Researcher: The binder covers a largely helical surface at the N-terminal end of salmolysin, from Cardiobacteriales, where hydrophobic side chains lie among charged ones.

The target sequence is MIEEQHSLDDLRHGFGFLMHDTTRLMNRYYDRRVRNYGITRTQWTLLTYLSRYEGVSQTKLAEYMDLAPMTLTRQIDKLEKDGLLDRRQDPQDRRTNLIFLTEKSQPLMNRMHEIAVEAKEAALKNFNEGERELLRDYLSRMRENMATA

The starting binder, a 92-residue minibinder, is KRLDEDERELLSGLIFPAGEYYSPARAGDPAPERSLRKLAREIADYAGLSWDEFIEAVEEIFDEDDEEAAGSPAYREFKRFLRWLLRVARAQ

Structure prediction before any mutation:
Amino acid sequence: MIEEQHSLDDLRHGFGFLMHDTTRLMNRYYDRRVRNYGITRTQWTLLTYLSRYEGVSQTKLAEYMDLAPMTLTRQIDKLEKDGLLDRRQDPQDRRTNLIFLTEKSQPLMNRMHEIAVEAKEAALKNFNEGERELLRDYLSRMRENMATA
Amino acid sequence: KRLDEDERELLSGLIFPAGEYYSPARAGDPAPERSLRKLAREIADYAGLSWDEFIEAVEEIFDEDDEEAAGSPAYREFKRFLRWLLRVARAQ
């Protein structure tokens, strides 16, 4: 039998690469546009997590983002200096800081949301509503399979 | 330094699945090594990297992570694959 050979095209058509690279391209689209607001990729990732987990401890946030504590601290320091987030001492544990978005951050957070919607629409521009529903269903099933694996 | 985050993600997305196709148990077999070298050159060309830049990028990926998932068999297998890939690439 001829020994199996694997080309770049084989790799690029695999589900693994397609999912990975689609995510990469969407993140690049988003990052290029948010960059105009002086926000790095790590910073917009941080702000996105906070929009879902506001009032979370700095320790939990580092866990969610899979970042070294010192790296996260540096990023939080920068955003606090810019007035975009506040640290508040946890009333239940004074050694713990809880992280909150400020009112000053809201115009940026609104713009980030708009850019995320734009990125989604760019990715789906030639999909009709039925195709979008099927894609959502397929990705949801894949996620469920991996969550229980 | 040479790789920005976007380039690193592109390379990882290609190199990781390549490790599923090329078992390190086949290291030393001429046909798998020729096939792997050819694929590696295709990946480097696609990413716009010179051969030396590609080798440096794979070295960065290999060195990147020493505390995560060290006990995972899949992680150890991937590290063995990266080591094999580097040897094949350096041998020219």
């Amino acid at each position: 039998m001829i020994e199996e050979q694997h080309s770049l095209d084989d790799l690029r058509h695999g589900f693994g690469f397609l999912m990975h690279d689609t995510t990469r391209l969407m993140n690049r689209y988003y990052d290029r546009r948010v960059r105009n607001y002086g926000i790095t990729r790590t910073q917009w990732t941080l702000l996105t997590y906070l929009s879902r987990y506001e009032g979370v401890s700095q320790t939990k946030l580092a866990e969610y983002m899979d970042l070294a504590p010192m790296t996260l601290t540096r990023q939080i320091d920068k955003l606090e200096k810019d007035g975009l987030l506040d640290r508040r001492q946890d009333p239940q544990d004074r050694r713990t800081n809880l992280i909150f978005l400020t009112e000053k951050s809201q115009p940026l957070m609104n713009r980030m949301h708009e850019i995320a919607v734009e990125a989604k629409e760019a990715a789906l521009k030639n999909f009709n509503e039925g195709e979008r529903e099927l894609l959502r269903d397929y990705l949801s099933r894949m996620r469920e399979n991996m969550a229980t694996a | 330094k040479r790789l920005d985050e976007d380039e690193r993600e592109l390379l990882s997305g290609l190199i990781f699945p390549a490790g599923e196709y090329y078992s390190p148990a086949r290291a030393g077999d001429p046909a798998p090594e020729r096939s792997l070298r050819k694929l590696a050159r295709e990946i480097a060309d696609y990413a716009g990297l010179s051969w030396d830049e590609f080798i440096e990028a794979v070295e960065e990926i290999f060195d990147e992570d020493d505390e995560e998932a060290a006990g995972s068999p899949a992680y150890r297998e991937f590290k063995r694959f990266l080591r094999w890939l580097l040897r094949v690439a350096r041998a020219q």

Modeller: Every structure and binding outcome here is computed, not measured. Each mutant is built on, and compared with, the best binder so far, called the incumbent.

Researcher: Binder Glu9 forms a salt bridge with target Arg41, while Tyr21, Leu39 and Tyr46 pack around target Leu8 and Leu11. Say whether E9A/Y21A/L39K/Y46L raises predicted binding.

Modeller: It doesn't; it lowers it sharply, leaving no reliable pose. Removing a salt bridge and aromatic bulk while putting a charge near leucine may all contribute.

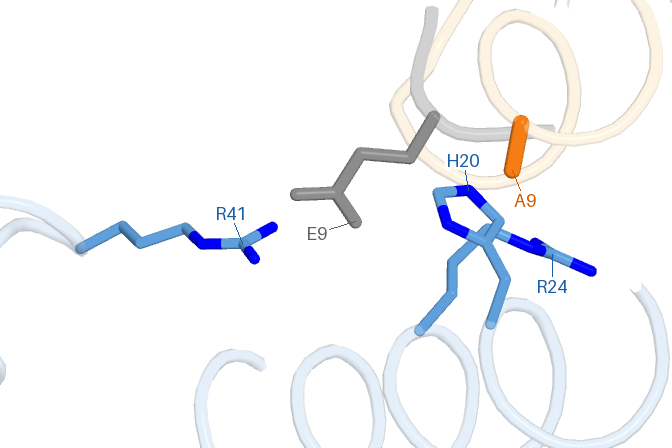
E9A near target His20, Arg24 and Arg41, with old side chains gray, new ones orange and target residues blue. Only one of the repeated predictions is pictured each time, with dashes for its possible hydrogen bonds; the text goes by what most predictions agree on, which may be fewer bonds.

Researcher: Binder Ala18 grazes target Leu11, and Tyr22 rests on target His6. Is A18N/Y22D predicted to gain affinity?

Modeller: No, predicted affinity falls steeply, and the binder's placement becomes uncertain. Small polar side chains probably suit this partly hydrophobic patch poorly.

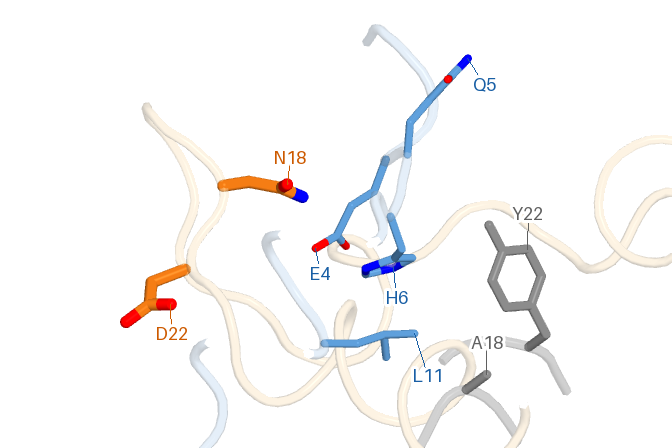
A18N/Y22D near target His6 and Leu11.

Researcher: Binder Asp6 pairs with target Arg24 and Arg28, and Pro17 just reaches target Leu11. In predicted binding, is D6W/P17Y an improvement or a regression?

Modeller: A large improvement, making it the incumbent. Trp6 gives up the salt bridges but lies against target Asn27, Arg28, Asp31 and Arg41, hydrogen bonding to Asp31 and, through backbone, Arg24. Tyr17 covers target Gly16, Phe17 and His20 and hydrogen bonds to the Gly16 backbone. Both rings likely bury more surface, and losing proline may steady the first helix.

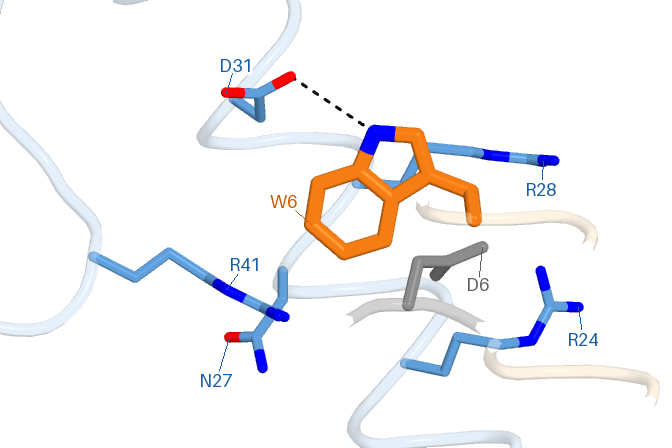
D6W among target Arg24, Asn27, Arg28, Asp31 and Arg41.

Researcher: Binder Leu14 touches target Leu11 and Phe17, and Leu39 meets target His6, Ser7 and Leu8. Tell me whether L14R/L39Q gains or loses predicted affinity.

Modeller: It loses heavily, with no dependable pose. Burying charged or polar groups against those hydrophobic residues is probably costly.

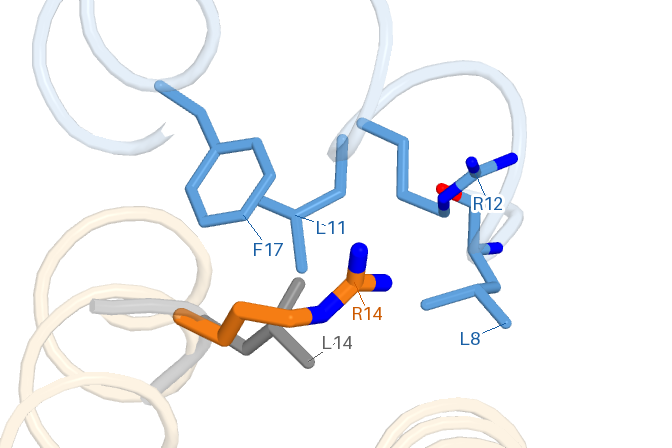
L14R near target Leu8, Leu11, Arg12 and Phe17.

Researcher: Binder Glu5 pairs with target Arg41, Tyr17 bonds to target Gly16, Ile43 touches target Leu11, and Tyr46 meets target Leu8 and Arg12. Does E5T/Y17F/I43V/Y46D raise predicted binding?

Modeller: It doesn't; it lowers it. Thr5 loses the salt bridge, Phe17 of the binder packs without the hydrogen bond, and Val43 only brushes target Leu8. Asp46 gains a salt bridge to target Arg12, apparently too little compensation.

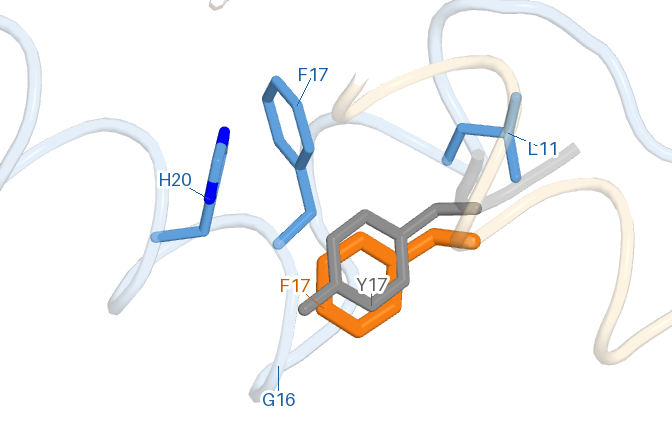
Y17F beside target Gly16, Phe17 and His20.

Researcher: Binder Leu10 packs against target Phe17 and Arg24, Tyr22 touches target His6, and Arg26 pairs with target Glu3. Is L10I/Y22P/R26L a gain in predicted affinity?

Modeller: No, it is a large loss, and no convincing pose emerges. Isoleucine's branching may fit poorly, or proline may distort the loop after the first helix.

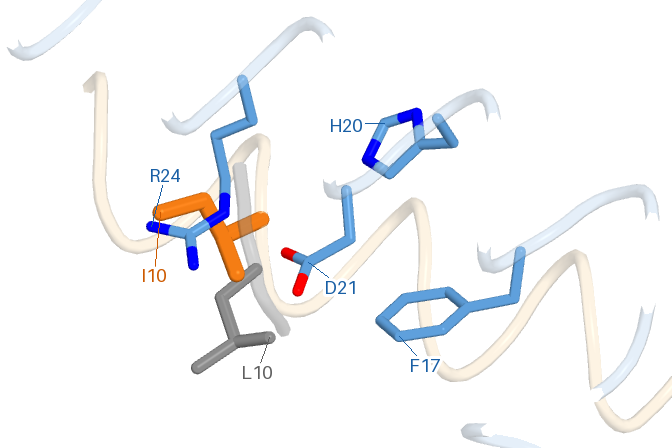
L10I near target Phe17, His20, Asp21 and Arg24.

Researcher: Binder Glu9 pairs with target Arg41, Tyr21 covers target His6 and Leu11, and Leu39 and Glu42 meet target Leu8. Is E9D/Y21F/L39F/E42A a predicted improvement or regression?

Modeller: A regression. Phe21 keeps its packing and Phe39 adds target Leu11, but binder Leu14 and Ile43 lose that leucine, possibly crowded out. The shorter Asp9 loses the salt bridge, and Ala42 loses a hydrogen bond to the target's Leu8 backbone.

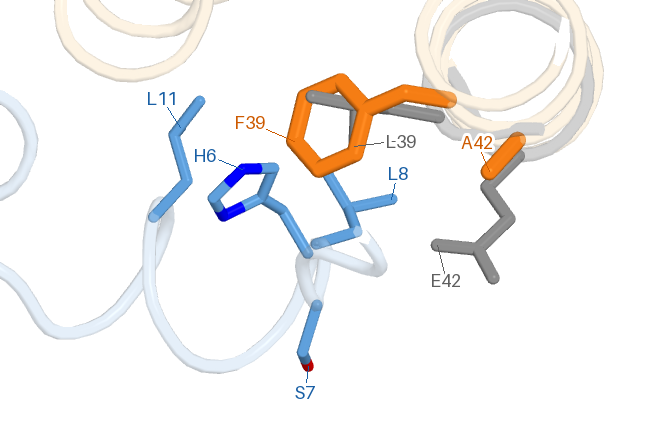
L39F/E42A beside target His6, Ser7, Leu8 and Leu11.

Researcher: Binder Leu10 sits on target Phe17 and Arg24, Tyr21 on target His6 and Leu11, and Glu68 skims target Ala68. Does L10F/Y21W/E68A gain or lose predicted affinity?

Modeller: It gains, and becomes the incumbent. Phe10 extends its packing to target Asp21, Trp21 adds target Asp10, and binder Ala18 settles onto target Leu11. Larger rings plausibly fill the interface better, though Ala68 also removes a negative charge near target Asp66.

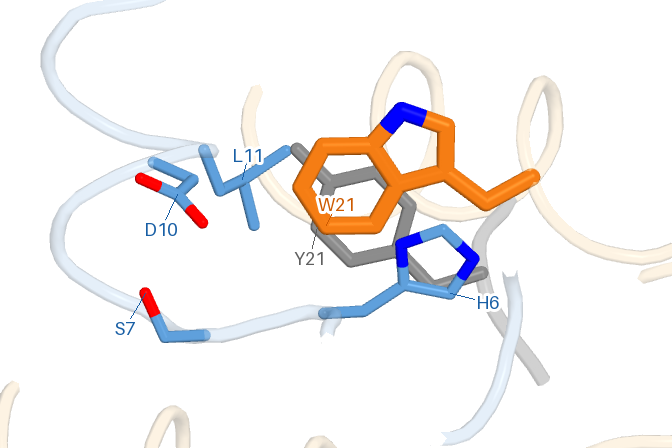
Y21W beside target His6, Asp10 and Leu11.

Researcher: Binder Tyr75 and Leu85, in the fourth helix, make no lasting target contact. Say whether Y75A/L85A raises predicted binding.

Modeller: It doesn't; it lowers it greatly. Neither alanine reaches the target, and binder Leu39 loses target Leu8. Contacts explain little here; the binder's own fold may be weakened.

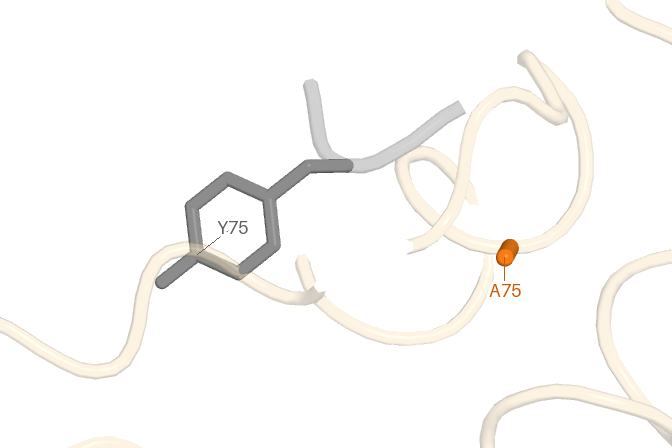
Y75A, with no target residue close enough to draw.

Researcher: Binder Ala47, Phe62, Ala69 and Tyr75 all lack steady target contacts. Is A47V/F62L/A69G/Y75A predicted to gain affinity?

Modeller: Yes, predicted affinity improves, and this is the new incumbent. Gly69 makes a backbone hydrogen bond with target Asp66, perhaps because glycine lets the loop turn, although internal repacking could also help. Y75A is tolerated here, which suggests L85A drove the previous loss.

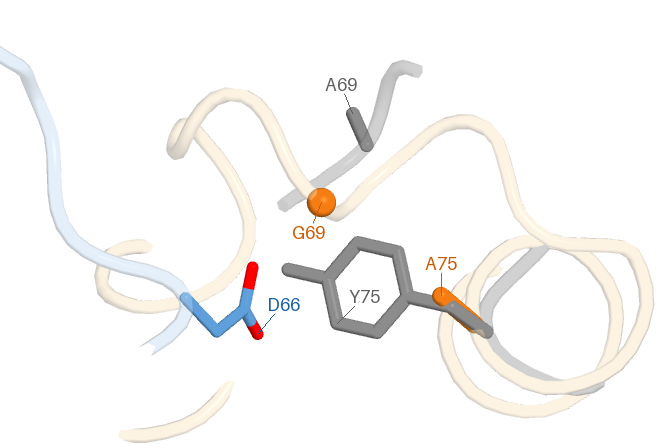
A69G/Y75A, shown with target Asp66.

Researcher: Binder Glu9 pairs with target Arg41, Leu14 contacts target Leu8, Leu11 and Phe17, Ala31 grazes target Met1, and Ser35 touches target Glu4. Is E9L/L14V/A31E/S35T a predicted improvement or regression?

Modeller: A severe regression, without a trustworthy pose. Leucine cannot form the salt bridge, and valine may be too short for the hydrophobic cluster.

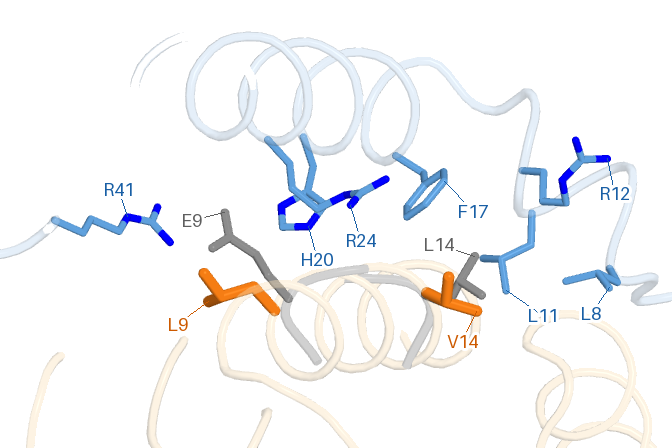
L14V/E9L near target Leu8, Leu11, Phe17, Arg24 and Arg41.

Researcher: Binder Tyr17 bonds to target Gly16, Ala18 touches target Leu11, and Trp21 spans target His6, Asp10 and Leu11. Tell me whether Y17F/A18G/W21L gains or loses predicted affinity.

Modeller: It loses. The hydrogen bond goes with the tyrosine hydroxyl, Gly18 hardly reaches target Leu11, and Leu21 keeps only target His6. Thinner coverage of Leu11 is a likely contributor.

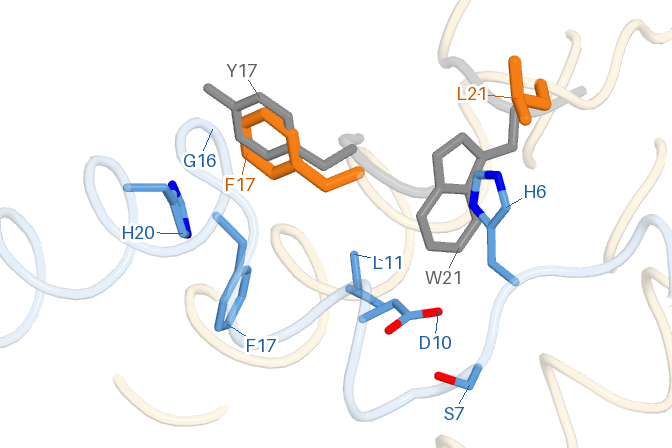
Y17F/W21L beside target His6, Asp10, Leu11, Gly16 and Phe17.

Researcher: Binder Arg26 now has no steady partner, while Glu42 packs on target Leu8 and bonds to its backbone. Does R26G/E42D raise predicted binding?

Modeller: It doesn't; predicted binding is about flat, so the incumbent stays. Asp42 keeps the packing without the hydrogen bond, suggesting that both this bond and the Arg26 side chain are dispensable.

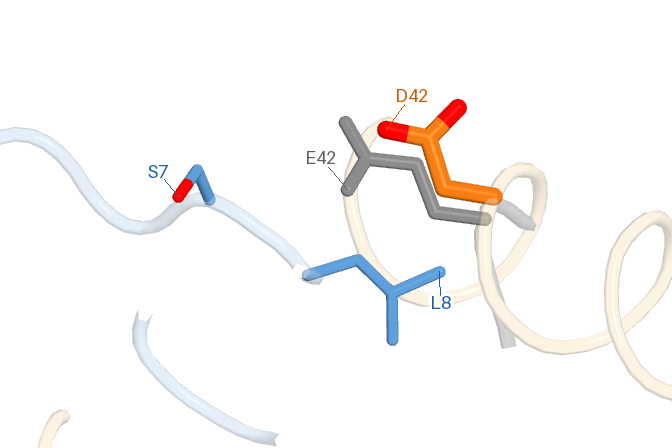
E42D beside target Ser7 and Leu8.

Researcher: Binder Glu9 pairs with target Arg41, Leu14 nestles among target Leu8, Leu11 and Phe17, and Arg26 is unpartnered. Is E9Q/L14I/R26Q a gain in predicted affinity?

Modeller: No, it is a reduction. Ile14 keeps those contacts and adds target Arg12, but neutral Gln9 loses the salt bridge. That seems the likelier cost, though isoleucine's shape could matter.

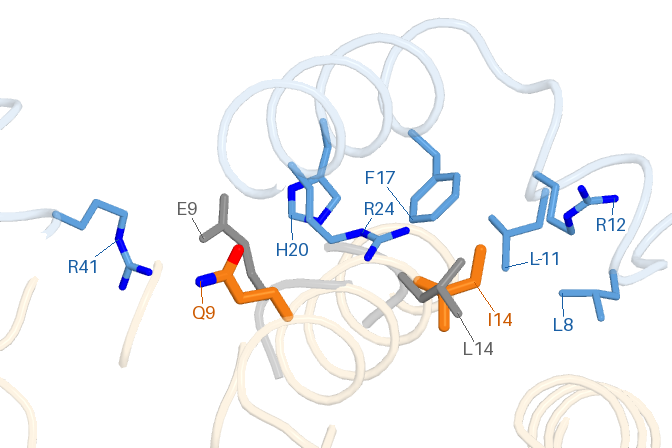
L14I/E9Q beside target Leu8, Leu11, Arg12, Phe17 and Arg41.

Researcher: Besides target Arg41, binder Glu9 contacts target His20 and Arg24; Pro32 has no steady contact. Is E9S/P32G a predicted improvement or regression?

Modeller: A regression. Ser9 retains the His20 backbone hydrogen bond and Arg24 packing but loses Arg41, as aspartate and glutamine did. Both length and charge seem to matter, although position 9 never changes alone.

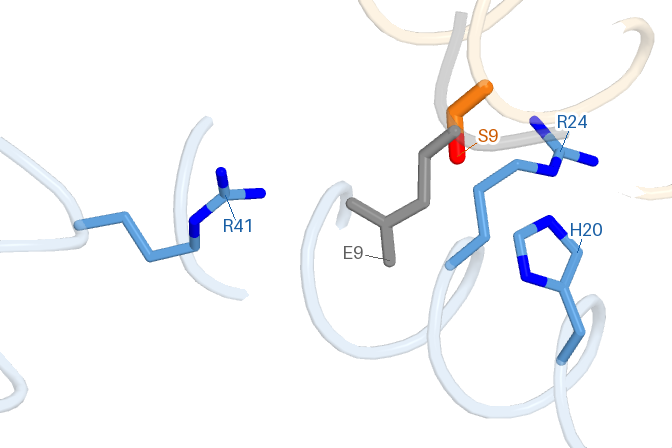
E9S with target His20, Arg24 and Arg41.

Researcher: Binder Glu9 pairs with target Arg41, Leu14 fills the hydrophobic cluster, and Tyr46 packs on target Leu8 and hydrogen bonds to target Arg12. Does E9Q/L14G/Y46H gain or lose predicted affinity?

Modeller: It loses a great deal, and the pose is unresolved. E9Q appeared earlier with a smaller loss, so the extra damage probably comes from glycine leaving a cavity, histidine covering less, or both.

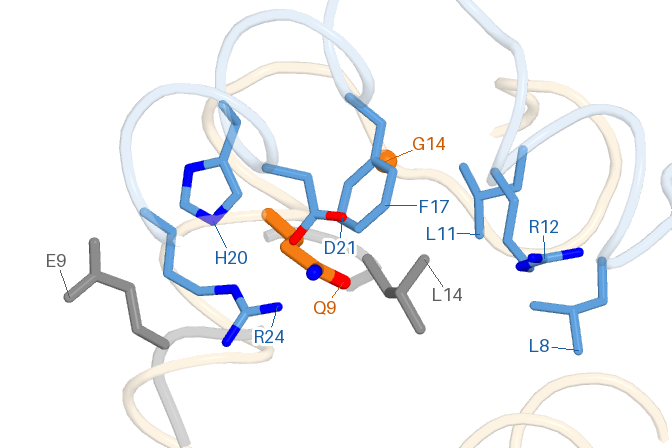
L14G/E9Q near target Leu8, Leu11, Phe17, His20 and Arg24.

Researcher: Binder Trp6 lies against target Asn27, Arg28, Asp31 and Arg41, and Trp21 against target His6, Asp10 and Leu11. Say whether W6D/W21Y raises predicted binding.

Modeller: It doesn't; it lowers it. Asp6 regains salt bridges to target Arg24 and Arg28 but packs less, and binder Glu5 loses target Arg41. Tyr21 bonds to the target's Leu11 backbone but loses Asp10. Together, the tryptophans' broad faces appear to outweigh these polar bonds.

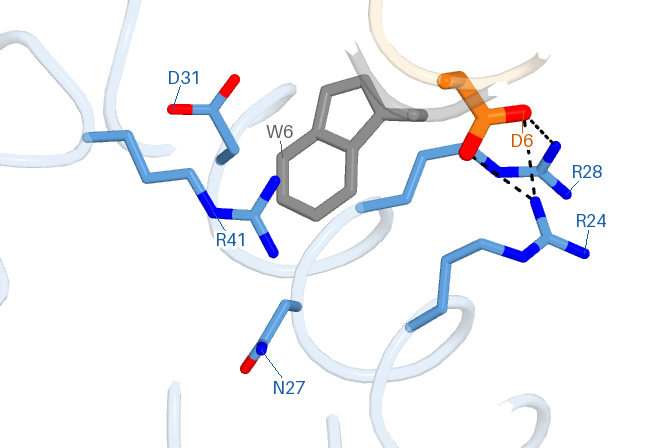
W6D among target Arg24, Asn27, Arg28, Asp31 and Arg41.

Researcher: Which design is best overall?

Modeller: The incumbent carrying D6W/P17Y, L10F/Y21W/E68A and A47V/F62L/A69G/Y75A. It is predicted to bind far better than the start, with a confidently modelled interface.

Its sequence is KRLDEWEREFLSGLIFYAGEWYSPARAGDPAPERSLRKLAREIADYVGLSWDEFIEAVEEILDEDDEAGAGSPAAREFKRFLRWLLRVARAQ

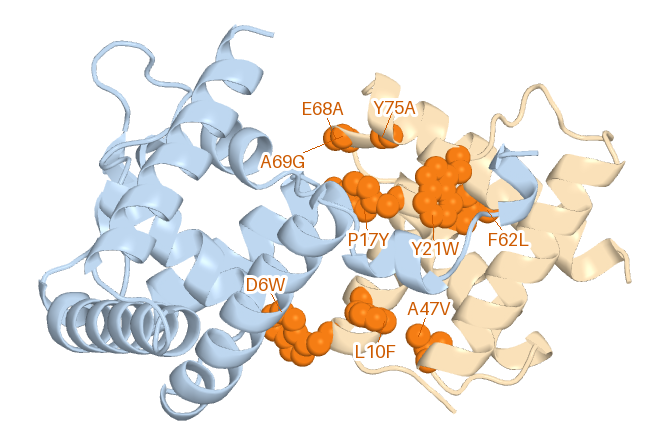
The final complex, with the target pale blue, the binder pale orange and side chains that differ from the start as orange spheres.

Researcher: What does this target want from a binder?

Modeller: The predictions favor a first helix rich in aromatics: Trp6 against target Arg28 and Asp31, Phe10 against target Phe17 and Arg24, Tyr17 with its hydroxyl available to target Gly16, and Trp21 over target His6 and Leu11. Binder Leu14, Ala18, Leu39 and Tyr46 complete the hydrophobic cover of target Leu8 and Leu11. Long acidic side chains at binder positions 5 and 9 reach target Arg41, and Gly69 brings a loop to target Asp66.

They disfavor polar or undersized replacements in the hydrophobic cluster, shortening or neutralizing binder Glu9, replacing binder Tyr22 with aspartate or proline, and trimming binder Leu85, which may support the fold. Because the mutations come in groups, each single-position preference remains an inference.